A minibinder against a DinB-like protein from Bacillales

The target was a DinB-like domain-containing protein from Bacillales, with this sequence: MENPMLAAVKTLLKETFEGPEGNGSWYTESKPGTGLFGTLEGLSAEEASIPVNGTTIAAQTDHTRYYVWVARSYLNGEEPDKDWEASWKITGVDTNTWTQFTSELLQEYTTLLTLIDSLTSLDEQTYTGLLGAIAHSAYHLGSIRQMIKAIKVPSQP

Its binding site was a largely helical surface, met by an 86-residue minibinder with this starting sequence: GVKRSIKFDVEYIKFSERRGDEERIYWVRLTKNDAYLMVHLITPKGRRFRVLRVDREEFEELKKKLGAKDDEEAARLILDEYLRRR

Predicted starting complex, target first:
Amino acid sequence: MENPMLAAVKTLLKETFEGPEGNGSWYTESKPGTGLFGTLEGLSAEEASIPVNGTTIAAQTDHTRYYVWVARSYLNGEEPDKDWEASWKITGVDTNTWTQFTSELLQEYTTLLTLIDSLTSLDEQTYTGLLGAIAHSAYHLGSIRQMIKAIKVPSQP
Amino acid sequence: GVKRSIKFDVEYIKFSERRGDEERIYWVRLTKNDAYLMVHLITPKGRRFRVLRVDREEFEELKKKLGAKDDEEAARLILDEYLRRR
């Protein structure tokens, strides 16, 4: 029997990363493609590198990956070698690096879900870490979506 | 805190192909419950990527239905149909 708190964590993580499923959402727009992956799918490496208020979508994306990596490392019984400042360091990306950033985000997200599926018990520290991963990822989803509005300009022939 | 020793044995498949002037880089992760399929489409005009998730059972059914010889071919064929519709 699945723990209902873990089921709820997975529901919100999936909404944050994959977007809403069905006809409703908790905090994304109630339409396809409004999670992190759908949001990032439309961006070139050049767009992801445009500075907006001292940061870039590339930096936001890699920092989101970093935080998920930290969360899943603790869940896996590891002591990650954390470096919060380094997680923000790369702000401009070429196509290869942008491909790497988005692929690694998927890898960390799916690893976290797999580890959650394998949990046999849940204590407060673990649950708080999972809720933090949801909150942090959703925070950066919101930031990225606003940054897209700031970098989009009308097309010119 | 309490240690949670979880053995993680899910494999991650990466492969690529070239179709004319388009390079495709695939990332596939198959878990107990899910199949996560990603493709990056790289052309002289730019690049895009797409992420698709299907239930693991659906992935295995589609693999058989499409006559795919392995998971790489199944993922490629499933993503091809997904891209064609979008």

One target helix, running through Thr95 to Asp117, offered a row of threonines interspersed with serine, glutamine and leucines. Beside it lay the target's Phe37 and Leu40 and the acidic Glu18 and Glu41. The binder laid its β-strands and adjoining loops across this surface. All structures were computed, and every verdict on binding was a prediction drawn from a modeled interface rather than a measurement.

The predicted effect of glutamate in place of the binder's Arg50 was detrimental relative to the starting design. The arginine, on strand 5, had rested against the target's Glu41, and the mutant could not be placed on the target with confidence. Repulsion between neighboring carboxylates was a plausible cause. The starting design was retained.

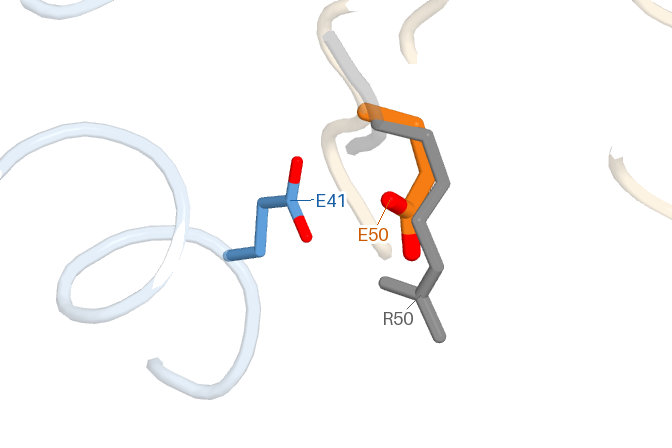
Glutamate (new side chain, orange) in place of Arg50 (old side chain, gray), overlaid on the earlier pose, with the target's Glu41 in blue. In every panel, a dashed line is a polar contact in that particular model; the description keeps to bonds found in a majority of the models.

When threonine was introduced in place of His40, on binder strand 4, predicted binding declined. The histidine had lain against the target's Thr99 and hydrogen-bonded to Thr102 and Ser103. No reliable binding mode emerged for the mutant, which was set aside. Threonine can also form hydrogen bonds, but it was probably too short to reach the same partners.

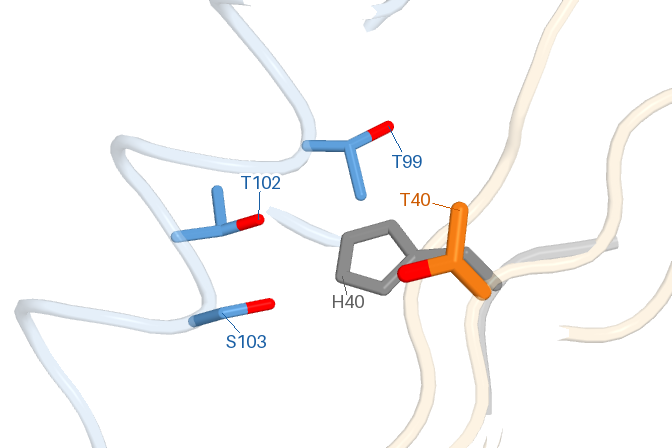
Threonine in place of His40, overlaid on the earlier pose, with target residues Thr99, Thr102 and Ser103.

The binder with aspartate in place of Arg47, on strand 5, was predicted to be a far stronger hit than the starting design. Arginine had touched the target's Thr95 and Thr99, hydrogen-bonding to the latter. Aspartate instead settled against Ser44 and Thr95, with hydrogen bonds to Thr95 and the backbone of Ala45, suggesting that a compact acceptor suited this corner. Elsewhere, the target's Asp117 lost its hydrogen bond to binder Asn33 but also its closeness to the like-charged Asp34, and binder His40 lost its bond to Ser103. This mutant became the best design so far.

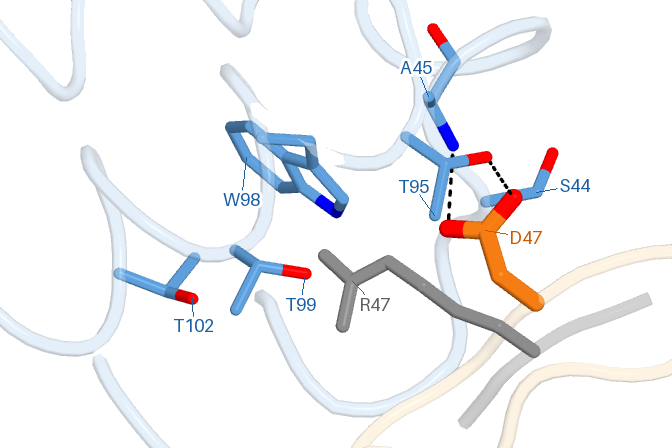
Aspartate in place of Arg47, with target residues Ser44, Ala45, Thr95 and Thr99.

The mutant with glutamate in place of Ile6, on strand 1, looked in the model like a far worse binder than the best design so far. Isoleucine had only grazed the target's Arg72, yet the mutant had no dependable pose and was dropped. So slight a contact did not explain the loss, although the isoleucine may have supported the binder's own fold.

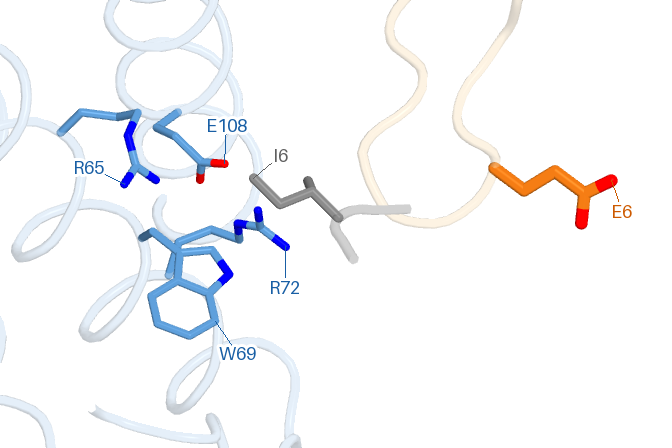
Glutamate in place of Ile6, overlaid on the earlier pose, with target residues Arg65, Trp69, Arg72 and Glu108.

The computed effect of tryptophan in place of Phe49, together with lysine in place of Val51, was severely detrimental. On binder strand 5, Phe49 had fitted against the target's Leu40, Glu41 and Thr102, while Val51 had covered Phe37 and made a backbone hydrogen bond to Glu41. The mutant's placement was uncertain, and neither mutation was kept. An oversized ring, a charge on a nonpolar patch, or both could have been responsible.

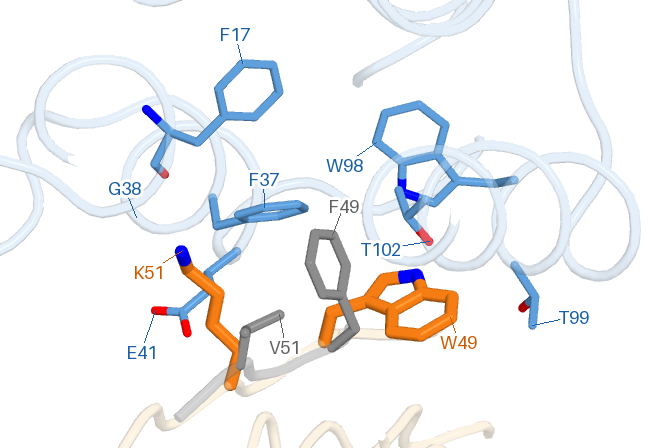
Tryptophan in place of Phe49 and lysine in place of Val51, overlaid on the earlier pose, with target residues including Phe37, Glu41 and Thr102.

When glycine was put in place of the binder's Asp47, predicted binding held steady. The aspartate's hydrogen bonds disappeared, leaving faint contact with the target's Leu43, Ser44 and Thr95, while binder His40 gained a hydrogen bond to the Thr99 backbone and contact with Ser103. The earlier gain at position 47 may therefore have owed much to removing arginine. Aspartate was retained.

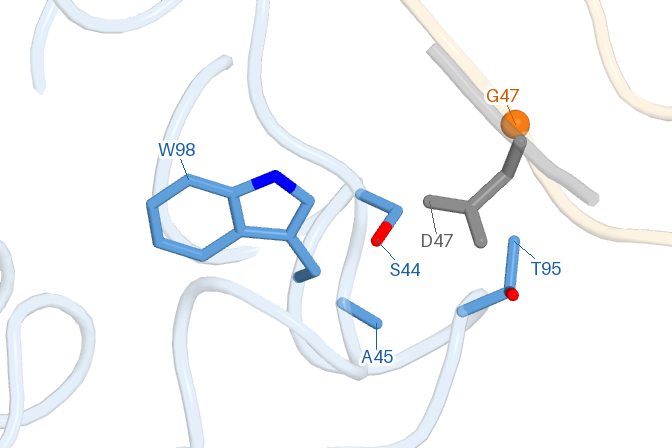
Glycine in place of Asp47, with target residues Ser44, Ala45, Thr95 and Trp98.

With tryptophan in place of Asp34, on strand 4, the binder was a weaker predicted hit than the best design so far. Both side chains merely brushed the target's Lys14, so the large ring found no substantial packing. Binder Arg48 gained contacts with the target's Gly42 and a salt bridge to its Glu47. These changes did not account for the decline, and the mutation was discarded.

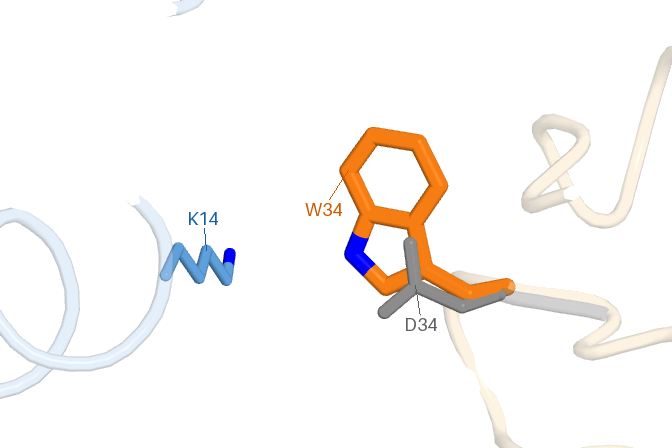
Tryptophan in place of Asp34, with the target's Lys14.

The mutant with phenylalanine in place of Arg29, on strand 3, looked like a better binder in the prediction. Arginine had hydrogen-bonded to the target's Thr110 and Thr111. The ring lay instead against Leu106 and Gln107, and binder Val10 came into contact with those threonines. Nonpolar packing probably served this stretch of helix better than a flexible, charged group that is costly to remove from water. Phe29 joined Asp47 in the best design so far.

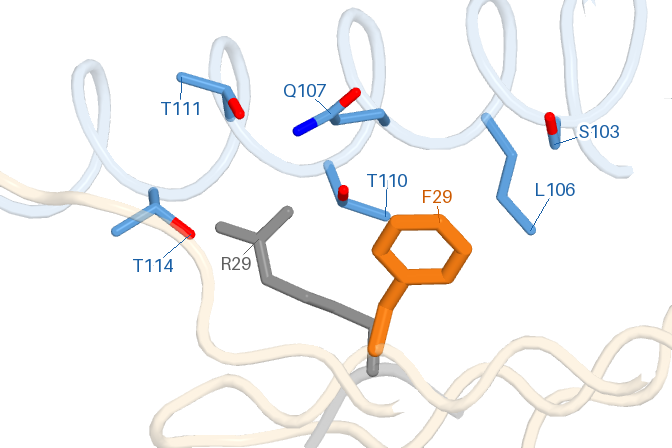
Phenylalanine in place of Arg29, with target residues Leu106, Gln107, Thr110 and Thr111.

The effect of histidine in place of Tyr12, on binder strand 2, was neutral for predicted binding. Either ring only skimmed the target's Gln107, which suggested a peripheral role. The binder's Gly1, Val2 and Arg4 gained polar contacts with the target's Thr97, Gln100 and Asp62, respectively, while binder Phe8 lost its packing against Thr114. Tyrosine stayed.

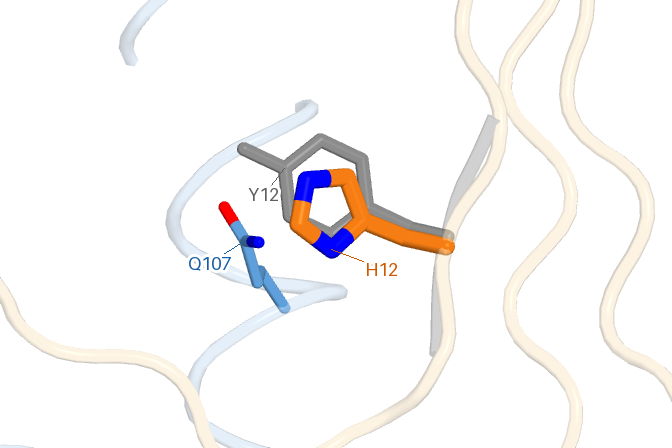
Histidine in place of Tyr12, with the target's Gln107.

When the binder received glutamate in place of Ile25 and aspartate in place of Arg53, predicted binding declined sharply. Ile25, on strand 3, had scarcely reached the target's Thr99, whereas Arg53, on strand 5, had formed a salt bridge with Glu18. The mutant gave no trustworthy complex and was rejected. Turning that ion pair into a repulsion was a likely contributor, but the effects of the two mutations could not be separated.

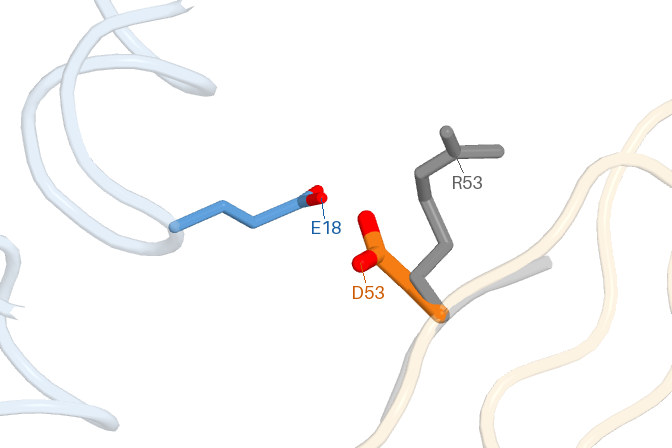
Aspartate in place of Arg53, overlaid on the earlier pose, with the target's Glu18.

The binder with tryptophan in place of the loop residue Phe8 was computed to be a hit comparable to the best design so far. Phenylalanine had leaned on the target's Thr114 and Leu115, and tryptophan kept only Leu115. This edge of the site apparently accepted either aromatic ring without rewarding extra size, and Phe8 remained.

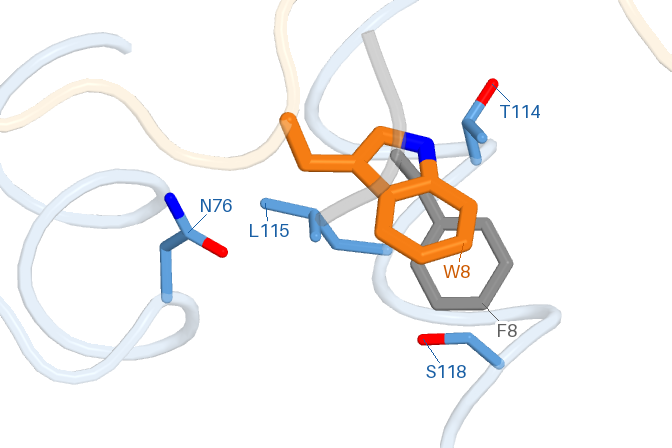
Tryptophan in place of Phe8, with target residues Asn76, Thr114, Leu115 and Ser118.

As modeled, the mutant with histidine in place of Arg50 looked like neither a better nor a worse binder. Arginine had lain along the target's Glu41 and hydrogen-bonded to its backbone. Histidine also bonded to Glu41, although the backbone bond from binder Val51 was lost. Taken with the earlier glutamate, this suggested that position 50 tolerated different hydrogen-bond donors more readily than an acid. Arginine was kept.

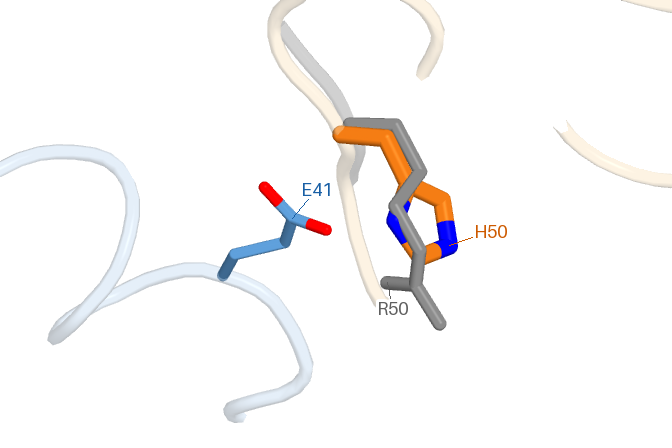
Histidine in place of Arg50, with the target's Glu41.

The predicted effect of serine in place of Lys7, on binder strand 1, was neutral. Lysine had made only glancing contact with the target's Asn76, and serine had no persistent partner, so there seemed to be little to lose. The mutation was not carried forward.

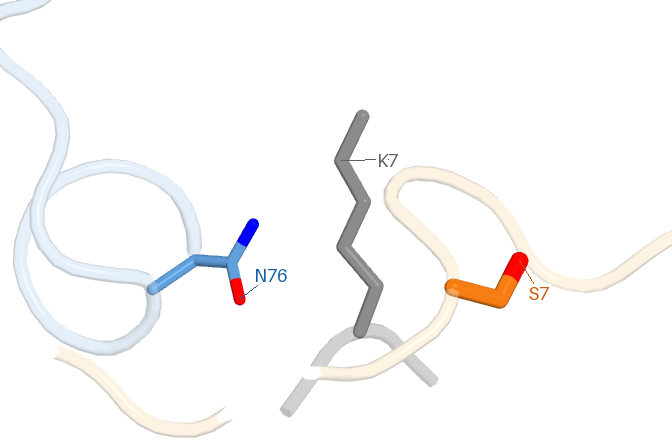
Serine in place of Lys7, with the target's Asn76.

When serine was introduced in place of the binder's Asp47, modeled binding declined. Aspartate's packing against the target's Ser44 and Thr95, and its hydrogen bond to the Ala45 backbone, gave way to loose contacts with these residues, Leu43 and Trp98. Glycine had given up similar interactions without penalty, though before Phe29 was present, so the lost contacts were not a full explanation. Aspartate again stayed.

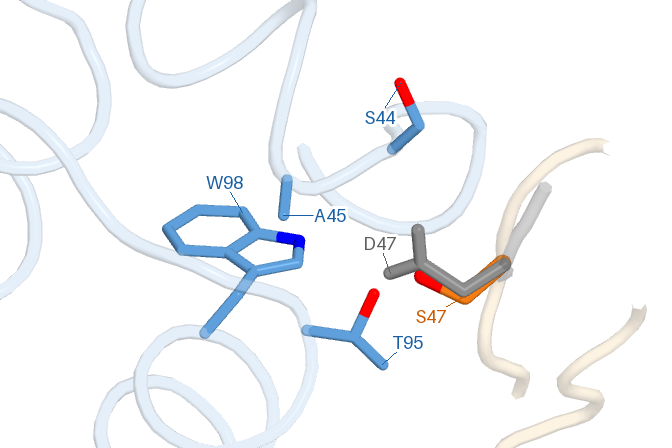
Serine in place of Asp47, with target residues Ser44, Ala45, Thr95 and Trp98.

The binder with glycine in place of Asp9 and asparagine in place of Trp27 was predicted to be a stronger hit than the best design so far. Asp9, in a loop, had lacked a stable target contact, and glycine just reached Thr114. On strand 3, asparagine sat against the target's Ser103 as tryptophan had. More changed around them: binder Phe8 exchanged Thr114 for Asn76 and Thr111, and binder Ile25 closed onto Thr99, while the binder's Val10 and Val51 lost packing against Thr110 and Leu106, respectively. A more flexible loop or reduced bulk may have let the sheet resettle, but neither mutation could be credited alone. Both were carried forward.

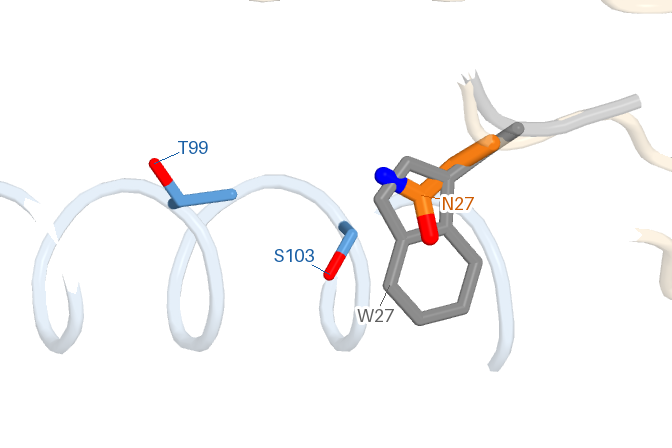
Asparagine in place of Trp27, with target residues Thr99 and Ser103.

The mutant with asparagine in place of Val10 and lysine in place of Asn33 looked, by prediction, no better or worse than the best design so far. On strand 2, Asn10 preserved valine's contact with the target's Thr114 and added a hydrogen bond to it. In a loop, Lys33 turned a hydrogen bond with the target's Asp117 into a salt bridge, but also approached the target's Lys10. Attraction may have been offset by repulsion and the cost of shedding water. Neither mutation was adopted.

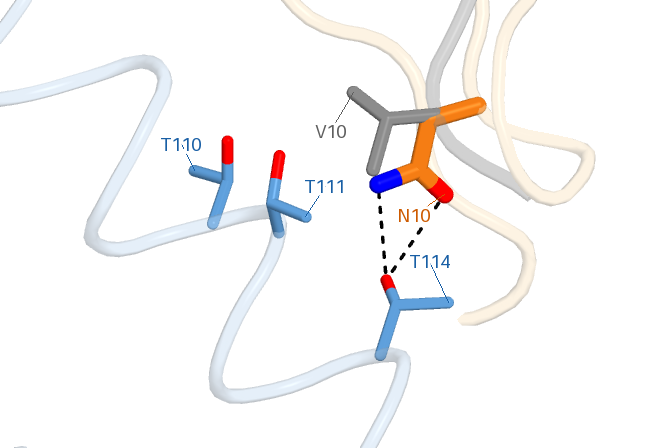
Asparagine in place of Val10, with target residues Thr110, Thr111 and Thr114.

The best design overall carried glycine in place of Asp9, asparagine in place of Trp27, phenylalanine in place of Arg29 and aspartate in place of Arg47. It had a confidently modeled interface and was predicted to bind far better than the start. Its sequence was: GVKRSIKFGVEYIKFSERRGDEERIYNVFLTKNDAYLMVHLITPKGDRFRVLRVDREEFEELKKKLGAKDDEEAARLILDEYLRRR

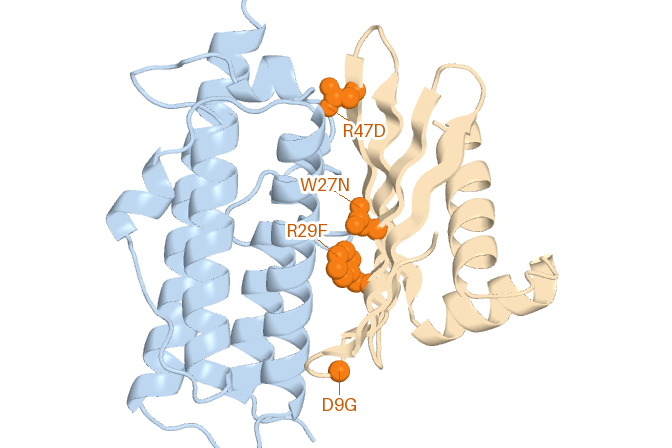
The whole final complex, with the target in pale blue, the binder in pale orange and the side chains that differ from the start as orange spheres.

The predictions favored a binder that covered the target's threonine-rich helix with mostly uncharged side chains. Phenylalanine at binder position 29, over the target's Leu106 and Gln107, was preferred to arginine, and histidine at 40, reaching Thr102, was preferred to threonine. Either aromatic ring tried at position 8 served against Leu115, and Gly9 and Asn27 were favored as a pair. The binder's Tyr36 and Met38 also lay on this helix, though neither was varied, while its Phe49 and Val51 supplied nonpolar cover for the target's Leu40 and Phe37.

Around this center, the predictions favored arginine at binder position 53, facing the target's Glu18, and arginine or histidine at 50, facing Glu41. Position 47 did well with aspartate, which glycine matched but serine did not, and poorly with arginine. The models argued against glutamate at binder positions 6 and 50, tryptophan at 34, acids at 25 and 53 together, and tryptophan at 49 combined with lysine at 51.